# Minibinder variants against a bacterial nucleotidyltransferase domain-containing protein

A tryptophan on a helix was the most distinctive residue of the site on this target, a bacterial nucleotidyltransferase domain-containing protein. All structures and binding outcomes here were predicted by computation, and none was measured experimentally.

Target sequence: MNRAEVVETLRQRLDGVLAVYLFGSVARGTAGPDSDVDLAVLVAGKAEPLALWDVAAGLAQQLGREVDLVDLRAASTVMQYQIITTGERLWALDAQAALYESFILSEKTALDTDRAGLLADIARTGRVYGEAARPPAAQPPHDHPDDHDDEHAPR

Starting minibinder, 93 residues: SEREMVRDAVRLSKELDLESMRRHFRKYKADIHRFVEAASEAGVDIDDIQQFIHAYYAAKHYAGFGDPEAGPYFIAYAEYAKKIGEAIERAAQ

This is the structural model for those sequences.
Amino acid sequence: MNRAEVVETLRQRLDGVLAVYLFGSVARGTAGPDSDVDLAVLVAGKAEPLALWDVAAGLAQQLGREVDLVDLRAASTVMQYQIITTGERLWALDAQAALYESFILSEKTALDTDRAGLLADIARTGRVYGEAARPPAAQPPHDHPDDHDDEHAPR
Amino acid sequence: SEREMVRDAVRLSKELDLESMRRHFRKYKADIHRFVEAASEAGVDIDDIQQFIHAYYAAKHYAGFGDPEAGPYFIAYAEYAKKIGEAIERAAQ
């Protein structure tokens, strides 16, 4: 698989791409002849699942293999964690990807204590897309050792 | 076939098992892609198609990670597969 060609196609077909990830069996080196190419993108704006599906179909034709293309921002925290810890970051525009990865690691720690919220939303609404994922910009950062000198004014 | 994929998904959603979910996705991956294309061409509600795609990826990759939380996503995947399959059939009349 030509990683540079994949990144180029994604950047041409999608607006605001901040990072591209390879994950799944190809990233782990366990891919068989039928294995999908599993990709995730971090975008600045919104990426609709059907729009990503169409881009993935174009990539699949280009590569001669099935392609999964996931919006990293919309994925559940567990899926985000698996992608960034067991996958490979193929490309990043700047430091935004590393910052978002730090946020994911922090959210995964918090999620391990309260996983019921995401599953309750699915059970209550039947919806798995839309407002399911936590937007990183809507939440104050987890405390920093330096900044959490507890005598600071509240934020 | 796409109908076989939907029938198998509904059956498995009642007795969830991690390896059976993995086998389902391996067996039907081409059918799932054709199913989404057929739904789009039939004019199925785009929100339903997008819910299906999200549930598919979540269930597939959770099962691949070995996480038992694949179950709730697989149930949603199967429910949207059934709903969309019925909508495609209605459009074919």

That tryptophan, target W53, lay against binder H33 and V36 from helix 2 and I53, Y56 and Y57 from helix 3. The site also included the target's nonpolar P49 and L50, its acidic D36 and D68, and a patch around S76 and M79. Each variant was made from the working design, the best so far, and compared with it.

## 1. K60L

Binder K60, on helix 3, formed salt bridges with target D36 and D68. I'd call K60L a loser for predicted binding, and the starting design was retained.

Leucine only grazed D68 and the binder shifted, with its K29 now pairing with that aspartate. The neutral side chain probably left the acidic pair less well compensated.

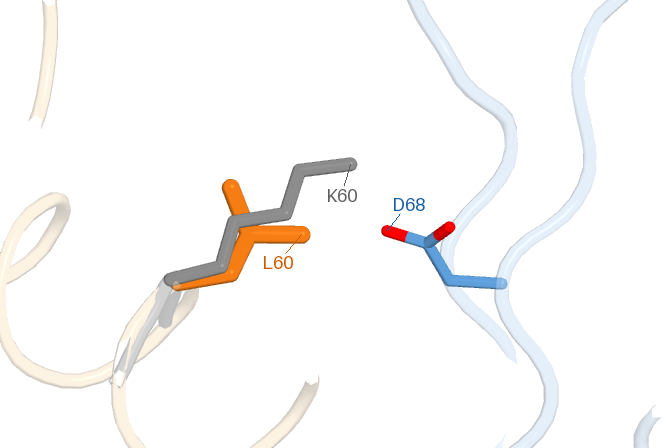
K60L beside target D68, with the old binder laid onto the new pose, the old side chain gray, the new one orange and the target residue blue. These views use one predicted model apiece and draw its polar contacts as dashes; a bond that most other predictions lack is treated as absent in the text.

## 2. K29R and A58E

Binder K29, on helix 2, paired with target D36 and rested against E66, while A58, on helix 3, had no lasting contact. Carrying K29R and A58E, the binder was predicted to attach far more firmly, and this became the working design.

In a shifted pose, R29 kept the lysine's partners and added a salt bridge to target D68 and a hydrogen bond to the V67 backbone. E58 hydrogen-bonded to the side chain and backbone of target S76 and lay against M79. Either set of contacts could have helped, and this variant alone could not separate them.

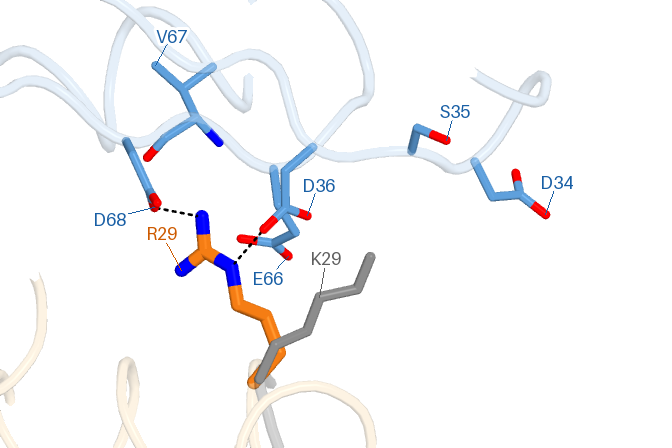
K29R among target D36, E66, V67 and D68.

## 3. V36M and I46F

Binder V36 sat against target W53, and I46, on helix 3, brushed target L50. After V36M and I46F, modelled binding deteriorated, and both were dropped.

Methionine still met W53 and phenylalanine still only brushed L50, but the binder moved. The extra bulk may have disturbed the fit without adding useful contact.

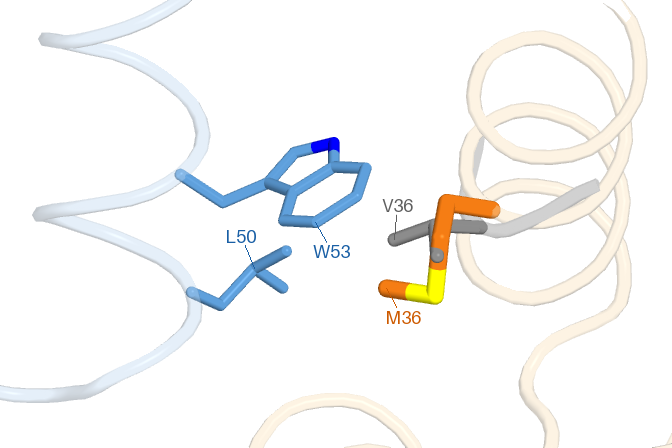
V36M near target L50 and W53, with the old binder overlaid on the new pose.

## 4. E58D

E58D shortened the binder glutamate that hydrogen-bonded to target S76 and touched M79. I'd call it a heavy loser for predicted binding, so glutamate stayed.

Aspartate scarcely reached either residue, and binder R29 lost its bond to the target V67 backbone. With the charge unchanged, the likely problem was reach: hydrogen bonds need a close approach, and aspartate is one methylene shorter.

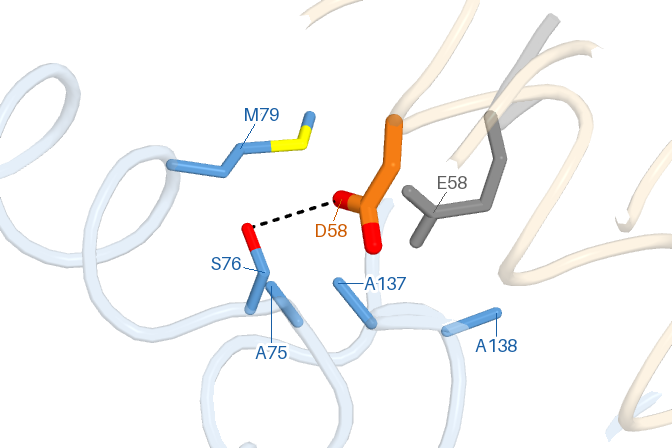
E58D beside target A75, S76 and M79.

## 5. Y56N

Binder Y56 lay against target W53. With Y56N, the binder was expected to attach about as firmly, and the mutation was not kept.

Asparagine made little contact with W53, but binder I32 closed in on the ring and binder E69 paired with target R115. The tyrosine seemed dispensable, perhaps because other residues also covered W53.

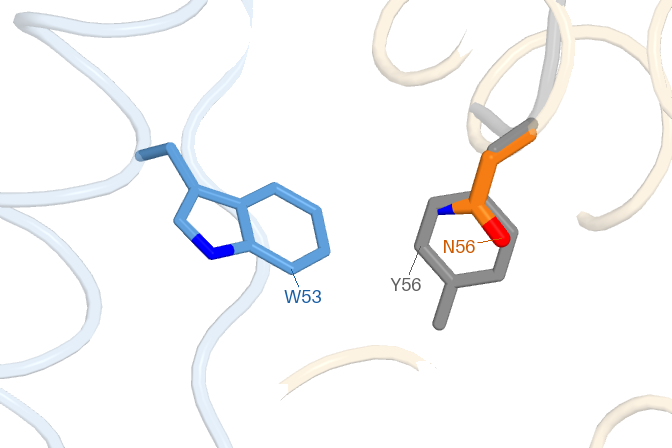
Y56N beside target W53, with the old binder overlaid on the new pose.

## 6. I32V

Binder I32, on helix 2, only skimmed target W53. Computed binding after I32V remained comparable, and isoleucine was retained.

Valine settled against W53, while binder R29 lost its backbone bond to target V67. Either branched side chain apparently suited this peripheral position.

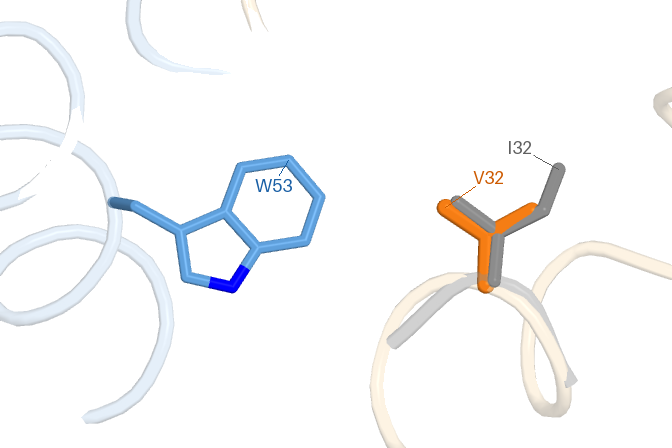
I32V beside target W53.

## 7. E58M and H61M

Binder E58 held target S76 and M79, while H61 touched target F23, D38 and M79 and hydrogen-bonded to D68. I'd call E58M with H61M a loser for predicted binding, and neither was carried forward.

M58 merely brushed target A75. M61 kept F23 and M79 but lost both aspartates. Methionine's inability to replace the hydrogen bonds probably mattered, although the cost could not be divided between the mutations.

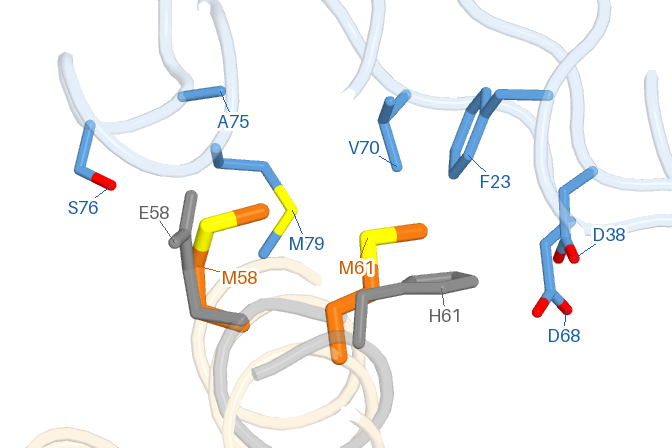
H61M and E58M among target F23, D38, D68, A75, S76 and M79.

## 8. Y56L and E58G

Binder Y56 covered part of target W53, and E58 engaged target S76 and M79. Carrying Y56L and E58G, the binder was predicted to attach far less firmly, and the pair was discarded.

Leucine still met W53, but glycine had no lasting contact. The binder shifted, its R29 lost target V67 and D68, and its E37 approached the like-charged target D54. Given the earlier variants at both positions, losing glutamate was the likelier cause, though it was not isolated here.

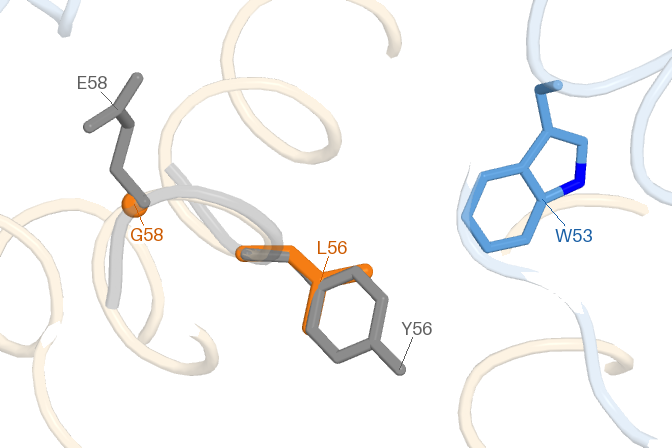
E58G and Y56L with target W53, the old binder overlaid on the new pose.

## 9. K60A

K60A removed the binder lysine that bridged target D36 and D68. Modelled binding deteriorated sharply, and lysine stayed.

Alanine made no stable contact with the target. Binder Y56 gained a hydrogen bond to D68, but a neutral donor was apparently a poor substitute for a positive charge between the carboxylates.

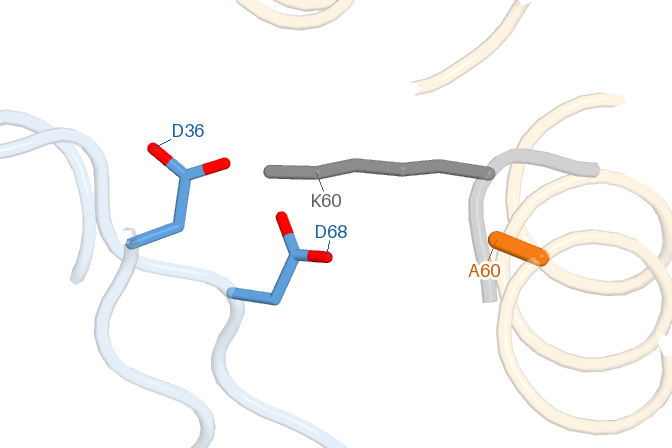
K60A with target D36 and D68.

## 10. K60L

K60L again replaced the partner of target D36 and D68, this time in a binder containing R29 and E58. I'd call it a loser for predicted binding by a wide margin, and it was dropped.

Leucine hardly reached D68, the pose moved, and binder R29 lost target E66 and V67. Since both a small and a larger nonpolar residue fared badly, the position most likely needed lysine's charge and reach.

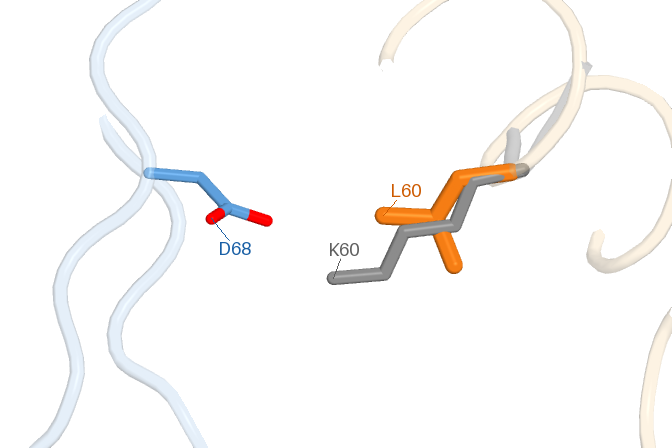
K60L beside target D68, with the old binder overlaid on the new pose.

## 11. Y57L and F65Y

Binder Y57 lay across target W53, D68, L69 and V70 and bonded to the L69 backbone. Further along helix 3, F65 touched target M79 and Q82. With Y57L and F65Y, the binder was expected to hold with similar firmness, and the working design stood.

In a shifted pose, L57 kept only D68 and Y65 only Q82. The contacts did not explain why these losses were tolerated.

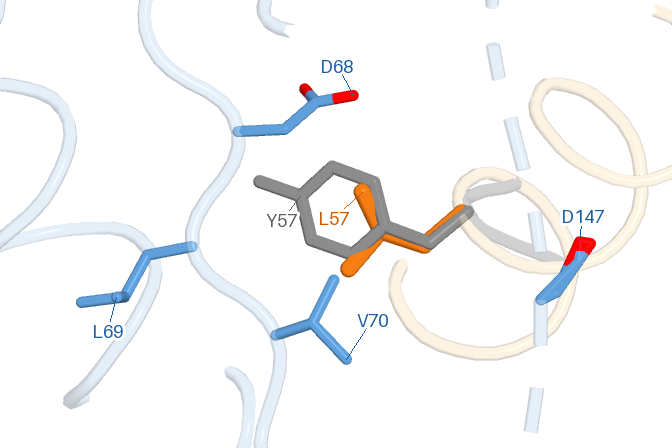
Y57L near target D68, L69 and V70, with the old binder overlaid on the new pose.

## 12. S40R

Binder S40, on helix 2, made only glancing contact with target L50. Predicted binding improved after S40R, which joined the working design.

Arginine lay against L50 and formed a salt bridge with target D54. Its long aliphatic stem and charged tip probably suited this mix of nonpolar and acidic surface, and may have offset the approach of binder E37 to D54. Elsewhere, binder I46 settled on L50 and binder E69 paired with target R115.

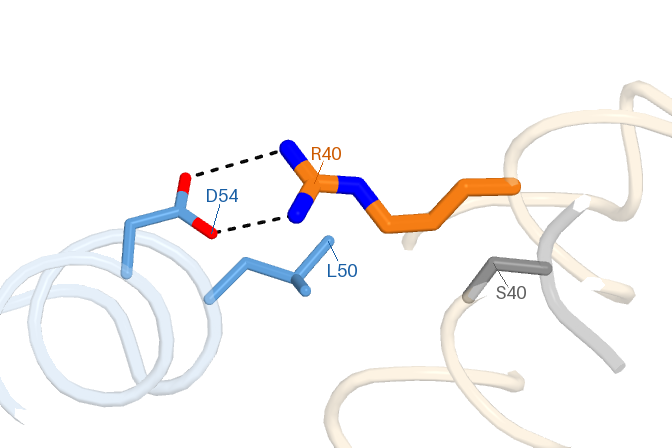
S40R beside target L50 and D54.

## 13. K14R

Binder K14, on helix 1, had no lasting target contact. I'd call K14R neutral for predicted binding, and it was not kept.

The pose moved, but arginine also found no partner, as might be expected of a conservative change outside the interface.

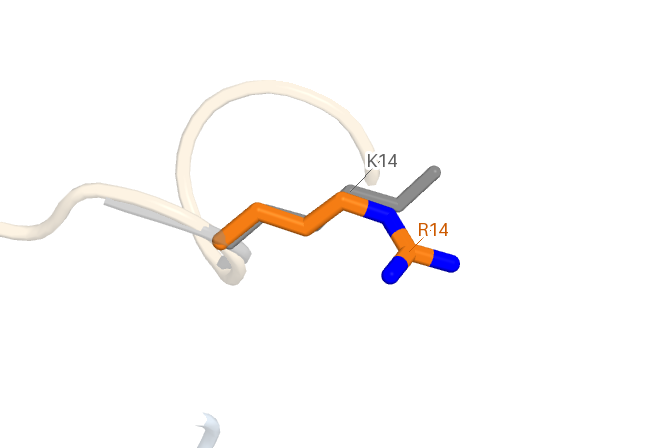
K14R with the old binder overlaid on the new pose and no target residue near enough to draw.

## 14. V10I and Q50N

Binder V10, on helix 1, was off the interface. Q50, on helix 3, touched target P49 and L50 and hydrogen-bonded to E48 and the L50 backbone. Carrying V10I and Q50N, the binder was predicted to attach about as firmly, and neither was adopted.

I10 stayed clear of the target. N50 gave up packing against L50 but preserved the hydrogen bonds and the P49 contact, which suggested that the shorter amide sufficed.

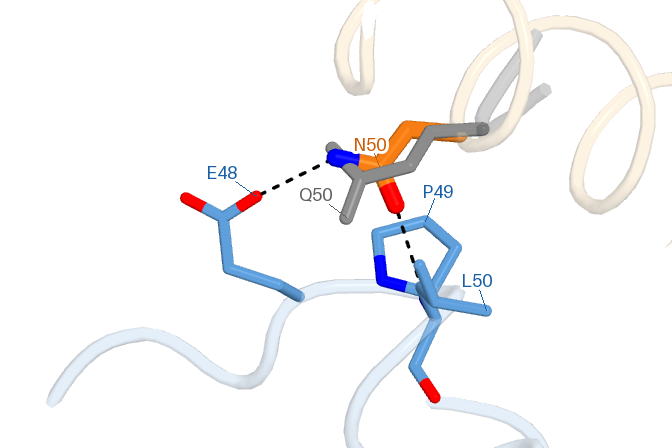
Q50N beside target E48, P49 and L50.

## 15. S13E and Y57M

Binder S13, on helix 1, had no regular partner, while Y57 rested on target W53, D68 and V70. Computed binding after S13E and Y57M remained comparable, leaving the working design unchanged.

E13 found no partner either, and M57 covered the same residues as tyrosine. A flexible nonpolar chain seemed able to stand in for the ring.

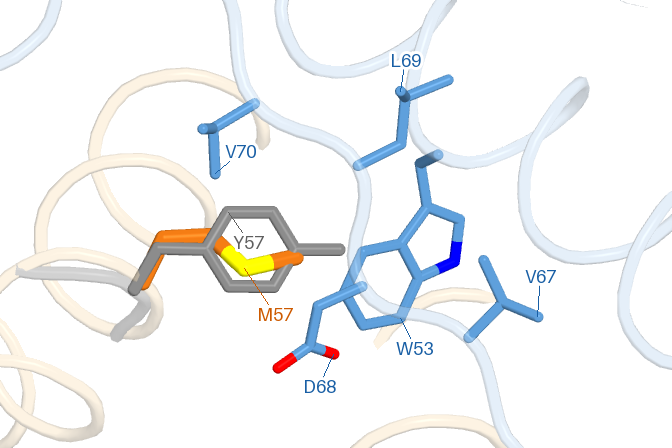
Y57M among target W53, D68 and V70.

## 16. H54L and Y57L

On helix 3, binder H54 grazed target A74, and Y57 met target W53, D68 and V70. I'd call H54L with Y57L neutral for modelled binding, and neither was kept.

The binder shifted, with L54 reaching target P49 and L57 retaining D68 and V70. The new nonpolar contact may have balanced the one lost at W53.

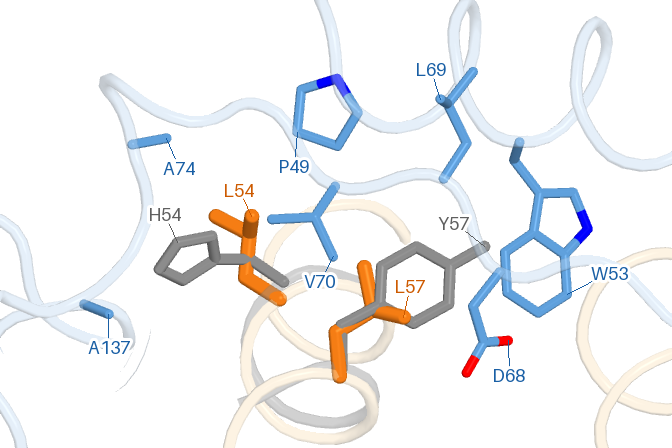
Y57L and H54L among target P49, W53, D68, V70 and A74.

## 17. R29K

Binder R29 by now paired with target D36 and leaned on E66. With R29K restoring the starting residue, the binder was expected to hold with much the same firmness, and arginine stayed.

Lysine made the same contacts, so either cation appeared adequate. This pointed to A58E as the likelier source of the gain in variant 2.

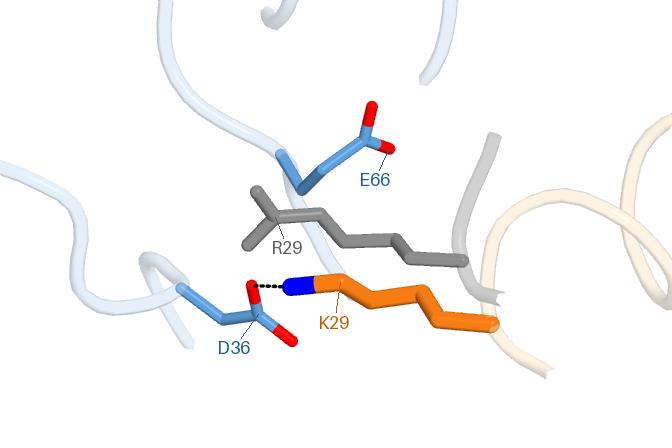
R29K beside target D36 and E66.

## 18. Q50Y and P72D

Binder Q50 engaged target E48, P49 and L50, while P72, on helix 4, had no lasting contact. Predicted binding after Q50Y and P72D remained comparable, and neither was adopted.

Tyrosine kept those partners but lost the L50 backbone bond, and D72 touched target P136. As the pose moved, binder Y57 regained target L69, while I53 lost target P49 and L50. Gains and losses may have cancelled.

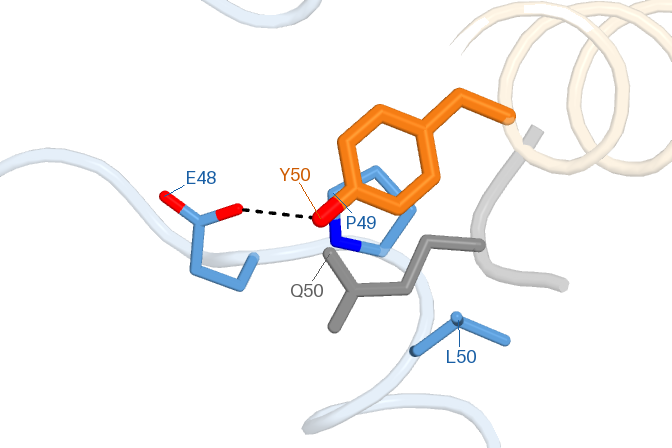
Q50Y beside target E48, P49 and L50.

## The best design and what the target wants

The best design carried K29R, S40R and A58E and was predicted to bind far better than the start, with a confidently modelled interface.

Final sequence: SEREMVRDAVRLSKELDLESMRRHFRKYRADIHRFVEAAREAGVDIDDIQQFIHAYYEAKHYAGFGDPEAGPYFIAYAEYAKKIGEAIERAAQ

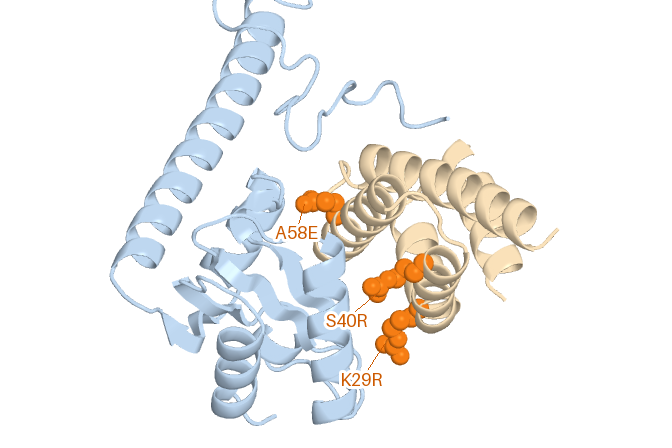
The final complex, with the target pale blue, the binder pale orange and the side chains changed by K29R, S40R and A58E as orange spheres.

The predictions favored long, charged side chains at particular points on binder helices 2 and 3: lysine at 60 between target D36 and D68, glutamate at 58 reaching target S76, and arginine at 40 spanning target L50 and D54. Either lysine or arginine served at 29. Binder H61 met both nonpolar and acidic residues, but was never changed alone.

Packing around target P49, L50 and W53 was more forgiving. Binder 56 accepted asparagine and 32 accepted valine. In paired mutations, 57 accepted leucine or methionine, and 50 accepted asparagine or tyrosine, both still bonding to target E48. Binder H33, I53 and Y62 also lined the interface but went untested.

The predictions argued against nonpolar residues at 60, against shortening 58 or removing its carboxylate, and against enlarging 36 and 46 together.